The target was a catechol 2,3-dioxygenase-like lactoylglutathione lyase family enzyme from Pseudomonadota.

Target sequence: MTLQIDHISLSVANLNNAEKFYDAIMPILGAEKVGQSADALRYGVRNRSSSHNHSYLTIFEVQNSTNSTANHWCFRVDEREKVDAFYAQGIANRGRDAGKPGLRAEYHEGYYAAFLIDPSGNKIEAVCHSL

Starting minibinder: LSDEERKEEIQEILEELDEYDEIYREIAAIVAALMIKGMDLDILIARLRAAVAAVLASGGEDFKDENGNSVEDIFFGGDPELRAKFARMKRLAQ

This is the structural model for those sequences.
Amino acid sequence: MTLQIDHISLSVANLNNAEKFYDAIMPILGAEKVGQSADALRYGVRNRSSSHNHSYLTIFEVQNSTNSTANHWCFRVDEREKVDAFYAQGIANRGRDAGKPGLRAEYHEGYYAAFLIDPSGNKIEAVCHSL
Amino acid sequence: LSDEERKEEIQEILEELDEYDEIYREIAAIVAALMIKGMDLDILIARLRAAVAAVLASGGEDFKDENGNSVEDIFFGGDPELRAKFARMKRLAQ
Repeated sequence: MTLQIDHISLSVANLNNAEKFYDAIMPILGAEKVGQSADALRYGVRNRSSSHNHSYLTIFEVQNSTNSTANHWCFRVDEREKVDAFYAQGIANRGRDAGKPGLRAEYHEGYYAAFLIDPSGNKIEAVCHSL
Repeated sequence: LSDEERKEEIQEILEELDEYDEIYREIAAIVAALMIKGMDLDILIARLRAAVAAVLASGGEDFKDENGNSVEDIFFGGDPELRAKFARMKRLAQ
């Protein structure tokens, strides 16, 4: 058995701004929008009966949310161009630059990643492990 | 100016388009693509200022500049590699 993250939740100050940002980047990361309520957005895999196929992100609107860039979440993609698209679409949809797409050879030769700050201050990374 | 100060200027110029959501998204995506390609940030700022000025002068709709250039024409000119990269990034975002 290997470690698996079953789900993540994030806090945002404004759900409408978060919706613009996460609707743009999550499909690139391989997740579909699976739910929405007055104070939450959900992205992931729907309609799976097996728990090992379940992985999702919930975005909660929280008044006076305070977020730190000392932590971040990293999502893996299978092409460098998806890292580029993640970055460009995040910037286009109210995200801010926190590290343009590029090699991070200090981790390993094929580590290609980009970093964004979402509209509420959450730091998000996309990585491709290729040679 | 440092690259961080130039990036702050880019963001300030983009924010002049805050009321024009669709054109904001298009221009910001173009800017991101050019940053990925390593365009000189001073050149990028100059092109961004020209594009934003033309959009604001037109009222933000059906934009063409004085010479008939679209937003993409202002940023890319006749560079087919930049246009192809931008088109591929858009396909991956769909």

All structures and binding changes here were predicted by computation, not measured.

The first variant combined D18Y, Y24M and I36Y. The binder's Asp18 had formed a salt bridge with target Arg94, Tyr24 had grazed target Ile91, Ala92 and Arg94, and Ile36 had rested against target Asp84, Tyr87 and Pro101. The modelled interaction got much weaker than the starting design's, with no reliable pose. Losing the charge pair and crowding position 36 may both have contributed.

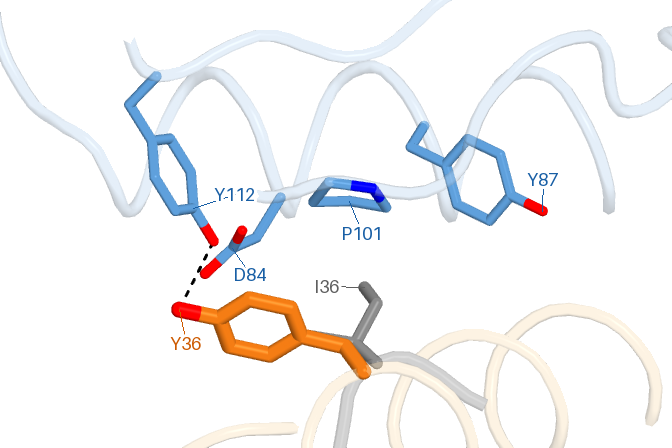
I36Y near target Asp84, Tyr87, Pro101 and Tyr112, with the old side chain gray, the new one orange and target residues blue. Throughout, dashed lines are the polar contacts of just the one model drawn; some don't hold up in repeat predictions, and the text doesn't count them.

D18W, A32D and M89Y were also made on the starting design. Besides the Asp18 bridge, they altered Ala32, which sat against target Tyr87, Ala88 and Ile91, and Met89, which touched target Ala88. They were predicted to destabilize the complex greatly, and the binder could not be placed with confidence. Burying aspartate against a nonpolar patch was a plausible cause.

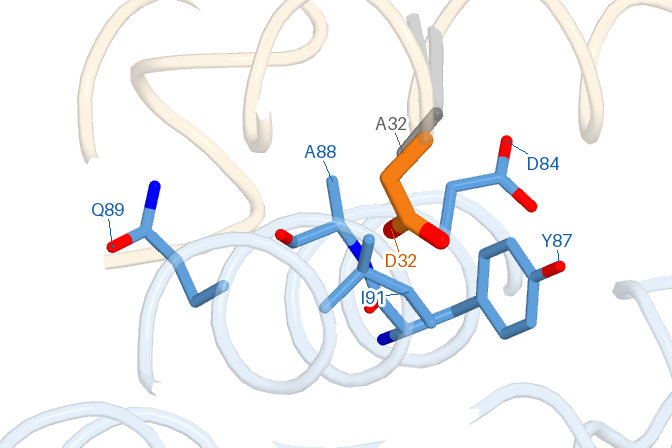
A32D laid onto the earlier pose, with target Asp84, Tyr87, Ala88, Gln89 and Ile91.

K37E, L56K and P80Q changed three binder residues with no consistent target contact. This variant was expected to be a stronger binder and became the best design so far. The new residues also stayed off the target, although binder Met89 gained contact with target Ala85. Removing a helical proline or changing the surface charge may have helped indirectly, but the contacts offered little explanation.

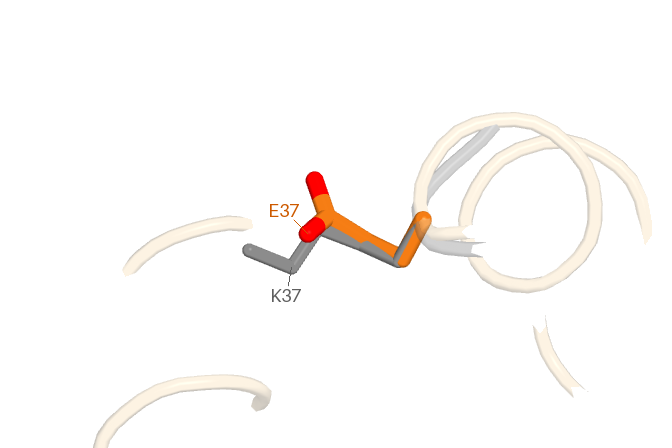
K37E, with no target residue close enough to draw.

On that new background came R25L and L92R. Binder Arg25 had brushed target Ala92 and Asn93, while Leu92 had leaned on target Glu81 and Ala85. The modelled interaction became far weaker, and no trustworthy pose emerged. Arginine might seem a good partner for that glutamate, but leucine's nonpolar packing may have mattered more.

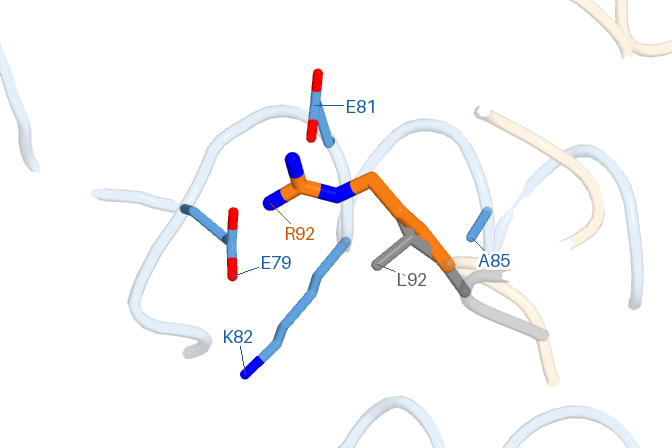
L92R laid onto the earlier pose, with target Glu79, Glu81, Lys82 and Ala85.

D18A and L92A shortened the side chains that met target Arg94 and target Glu81 and Ala85, respectively. The pair was predicted to destabilize the complex severely, leaving the pose uncertain. Alanine has neither aspartate's charge nor leucine's reach, so two separate anchors were probably lost together.

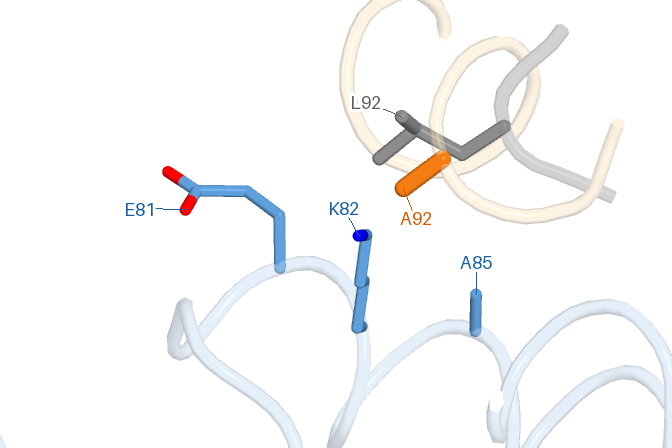
L92A beside target Glu81, Lys82 and Ala85.

Next were K7I and A33F. Binder Lys7 had made a salt bridge with target Asp97, and Ala33 had no lasting target contact. The modelled interaction got much stronger, making this the best design so far and the base for further edits. Ile7 packed against target Asp97, while Phe33 made no steady contact. Binder Gln11 gained packing on target Arg96 and a hydrogen bond to the target's Asp97 backbone, and binder Glu15 regained a salt bridge with Arg96. A hydrogen bond from the binder's Met35 backbone to target Lys100 disappeared. The first helix may have seated better, though neither edit could be credited alone.

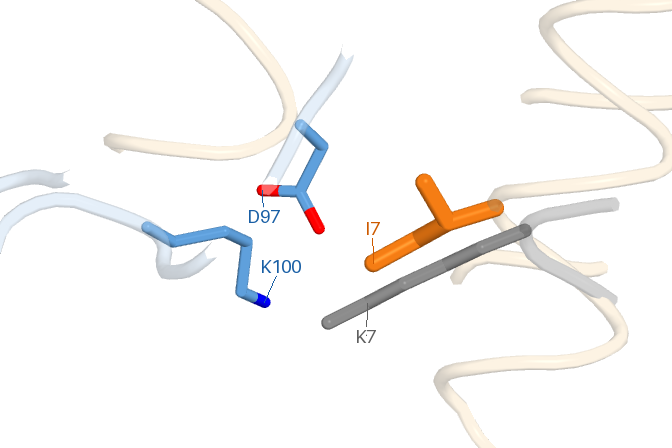
K7I beside target Asp97 and Lys100.

Q11Y and D18Q replaced the glutamine that engaged target Arg96 and Asp97 and the aspartate paired with target Arg94. The result was expected to be a weaker binder. Tyr11 hydrogen-bonded to target Tyr87 and packed against target Ile91 and Asp97, but Gln18 only grazed Arg94. The binder also lost its Glu15 bridge and Met35's contact with target Tyr87. The tyrosine's new contacts apparently did not repay those losses.

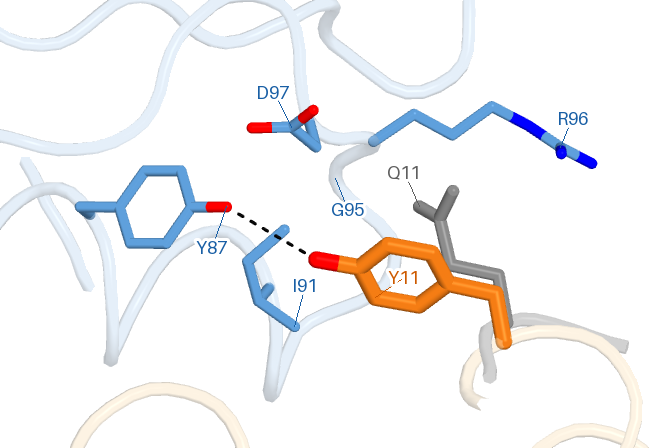
Q11Y among target Tyr87, Ile91, Gly95, Arg96 and Asp97.

I36R and R88E changed the isoleucine lying on target Asp84, Tyr87 and Pro101, plus an arginine that by now had no steady partner. They were predicted to destabilize the complex greatly, and no dependable pose was found. Despite the nearby aspartate, position 36 may have needed a compact hydrophobe more than a complementary charge.

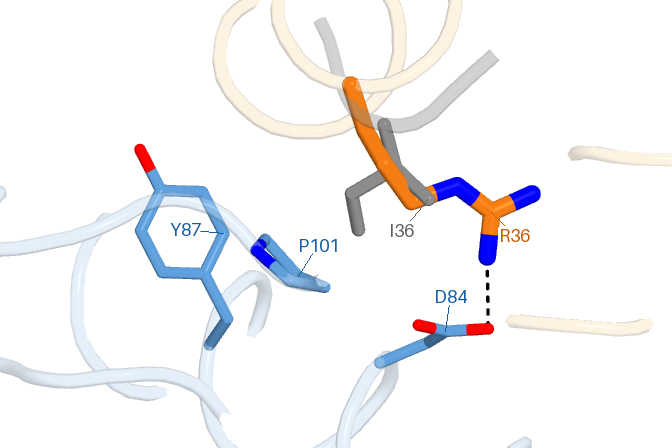
I36R beside target Asp84, Tyr87 and Pro101.

Y24D, A28E and I36H all fell on the binder's second helix, where Tyr24 had met target Arg94, Ala28 target Ile91 and Ala92, and Ile36 the patch around target Tyr87. The modelled interaction got far weaker, without a credible pose. Making this largely nonpolar face polar probably made it costly to bury.

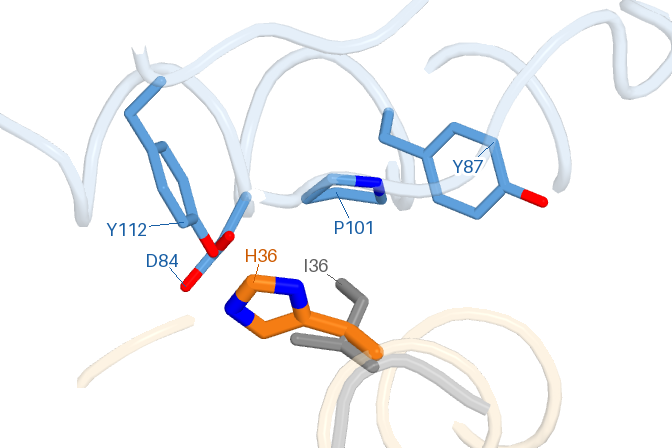
I36H laid onto the earlier pose, with target Asp84, Tyr87, Pro101 and Tyr112.

Y24W, A29L and I36E revisited two of those positions and added Ala29, which had lightly touched target Ala88 and Ala92. This variant was expected to be a much weaker binder. Trp24 and Leu29 made broader contact, and Glu36 kept isoleucine's neighbors and hydrogen-bonded to the target's Ala88 backbone. However, its charge sat close to target Asp84, while binder Ala28 and Ala32 lost target Ile91 and Tyr87, respectively. Repulsion and extra bulk may have unseated the helix.

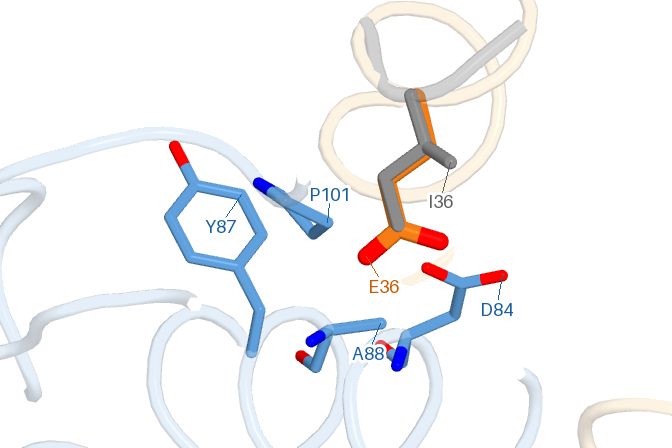
I36E beside target Asp84, Tyr87, Ala88 and Pro101.

I36G and L92E replaced the hydrophobes resting on the target's Tyr87 patch and Glu81. The modelled interaction weakened sharply, and the pose was unresolved. Glycine removes packing and favors helices poorly, while the new glutamate would probably have faced a like charge.

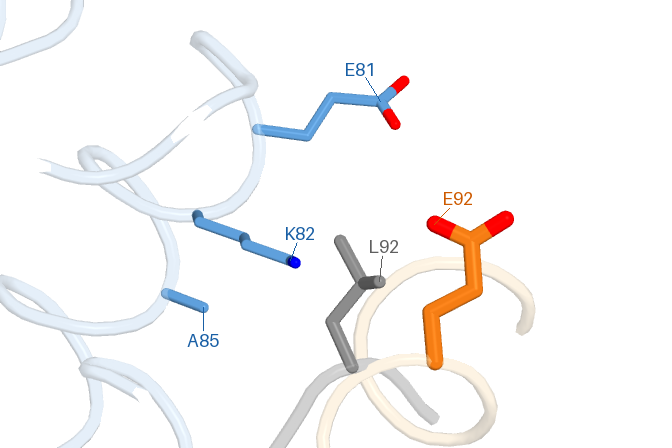
L92E laid onto the earlier pose, with target Glu81, Lys82 and Ala85.

Another variant carried E8D, R25P and A32S. Glu8 had skimmed target Arg96, Arg25 had skimmed target Ala92 and Asn93, and Ala32 had nestled against target Tyr87, Ala88 and Ile91. The edits were predicted to destabilize the complex greatly. Asp8 lost contact, Pro25 grazed only Ala92, and Ser32 kept the same partners. These small shifts hardly explained the result; proline straining the helix or a buried serine hydroxyl might have.

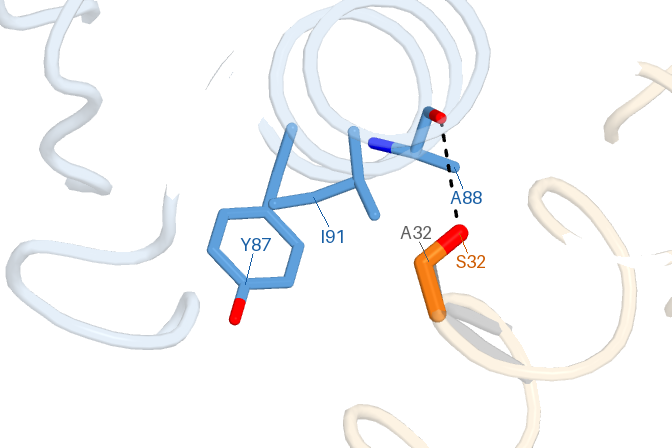
A32S against target Tyr87, Ala88 and Ile91.

E8Y and R88L altered one binder residue that grazed target Arg96 and another with no stable contact. The modelled interaction got weaker. Both replacements stayed peripheral, but binder Met89 lost target Ala88, suggesting an indirect shift in the binder's fifth helix.

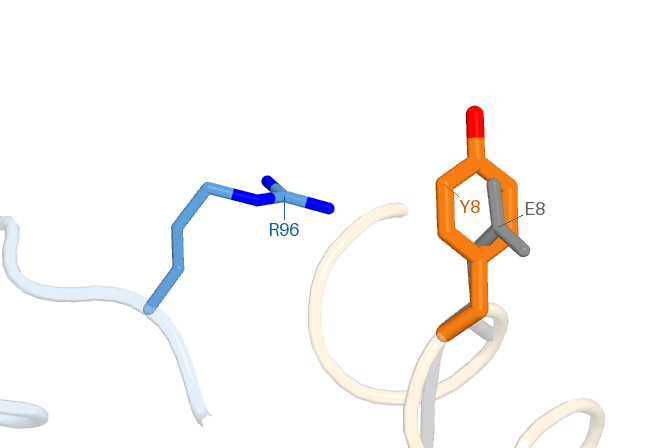
E8Y near target Arg96.

D18V and Y24L changed two partners of target Arg94, one a salt bridge and the other a packing contact. A weaker binder was expected. Both new side chains scarcely reached the arginine, which likely preferred a carboxylate and an aromatic ring to aliphatic groups.

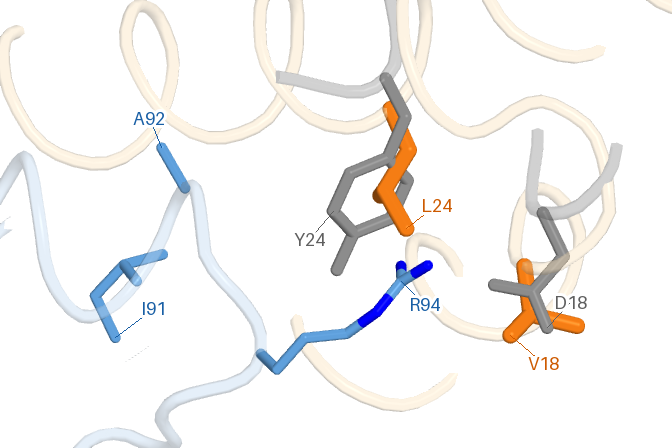
Y24L and D18V near target Ile91, Ala92 and Arg94.

Y24W and I36H were then paired, replacing binder residues that lay against target Arg94 and the target's Tyr87 patch. They were predicted to destabilize the complex severely, with no convincing pose. Histidine's flat, polar ring was probably a poor substitute for isoleucine, although tryptophan could have shared the blame.

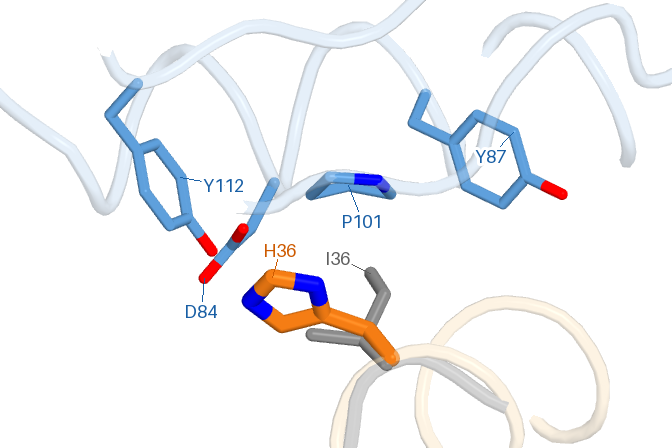
I36H overlaid on the earlier pose, near target Asp84, Tyr87, Pro101 and Tyr112.

I7N, A32L and R88H followed. In the binder, Ile7 had touched target Asp97, Ala32 had fitted against target Tyr87, Ala88 and Ile91, and Arg88 had lacked a regular partner. The modelled interaction became much weaker, and the binder's placement was uncertain. Leucine may simply have been too large where the helices met.

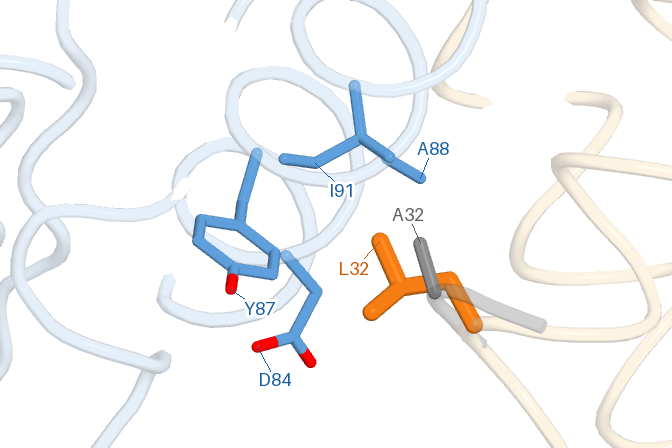
A32L beside target Asp84, Tyr87, Ala88 and Ile91.

Y24S and M89R replaced the ring on target Arg94 and the methionine spanning target Asp84, Ala85 and Ala88. This variant was expected to be a far weaker binder. It adopted a different pose, with Ser24 brushing target Lys20 and Arg89 finding no steady partner. Losing packing on two helices probably let the binder slip.

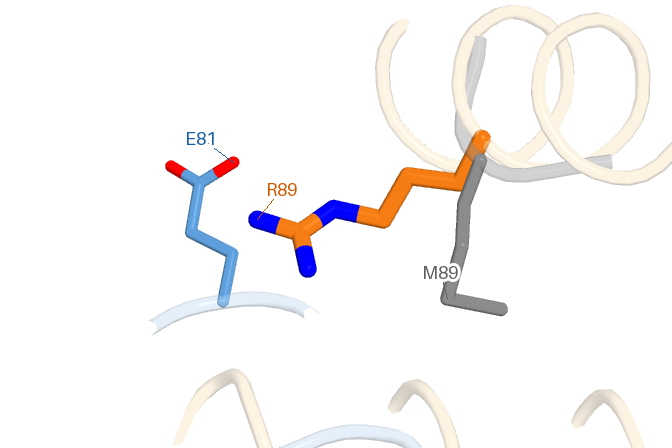
M89R near target Glu81, with the old binder laid onto the new pose.

I7Y, Q11E and E15D changed the first helix's contacts with target Arg96 and Asp97. The modelled interaction got much weaker. Tyr7 lay against target Lys100, Glu11 and Asp15 disengaged, and binder Tyr24 and Met35 lost their packing. Negative charge near Arg96 was apparently not enough without suitable reach and a hydrogen-bond donor.

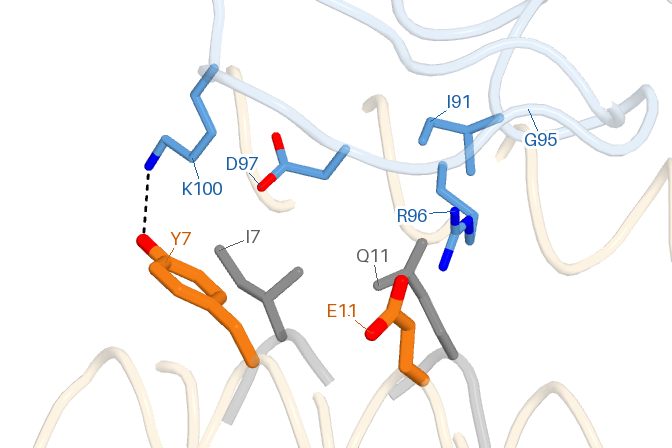
Q11E and I7Y with target Ile91, Gly95, Arg96, Asp97 and Lys100.

Q11N and M35V shortened the side chains contacting target Arg96 and Asp97 and target Tyr87, respectively. They were predicted to destabilize the complex greatly. Asn11 only grazed its partners and lacked the backbone hydrogen bond, Val35 touched target Lys100 instead, and binder Ala28 lost target Ala92. Length seemed to matter even when the chemistry stayed similar.

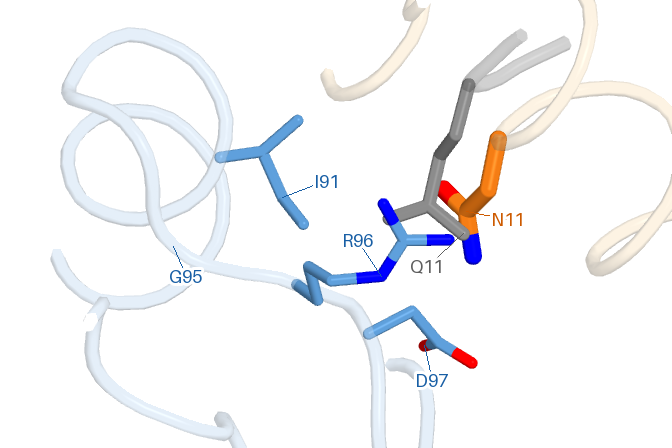
Q11N near target Ile91, Gly95, Arg96 and Asp97.

The best design overall carried K7I, A33F, K37E, L56K and P80Q. It had a confidently predicted interface and was expected to be a much stronger binder than the starting design.

Final sequence: LSDEERIEEIQEILEELDEYDEIYREIAAIVAFLMIEGMDLDILIARLRAAVAAVKASGGEDFKDENGNSVEDIFFGGDQELRAKFARMKRLAQ

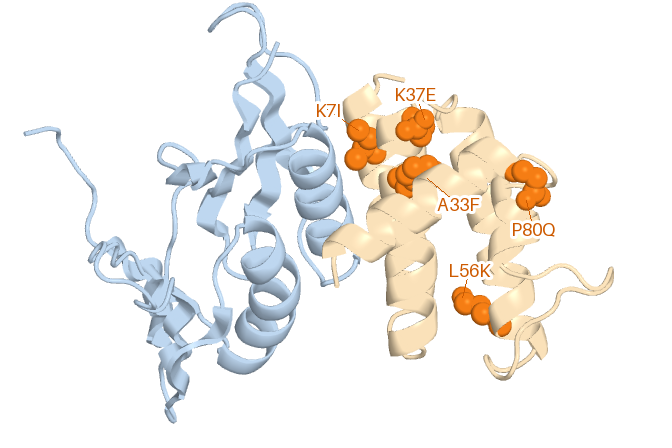
The final complex, with the target pale blue, the binder pale orange and side chains that differ from the start as orange spheres.

Because edits always came in groups, the preferences at individual positions remained inferences. The predictions favored a close-fitting nonpolar center: small Ala28 and Ala32 on the binder against the target helix bearing Tyr87, Ala88, Ile91 and Ala92, with binder Met35 and Ile36 covering Tyr87. Long hydrophobes at binder positions 89 and 92 extended that packing toward target Glu81.

At the polar edge, the predictions favored binder Asp18, Asp21 and Tyr24 around target Arg94, binder Glu15 reaching target Arg96, and binder Gln11 hydrogen-bonding to the backbone of target Asp97, with binder Ile7 packed alongside. They disfavored charge or extra bulk in the nonpolar center, shortened contact residues, and proline or glycine within the second helix. Positions outside the interface also deserved attention, since four of the five retained edits made no steady contact with the target.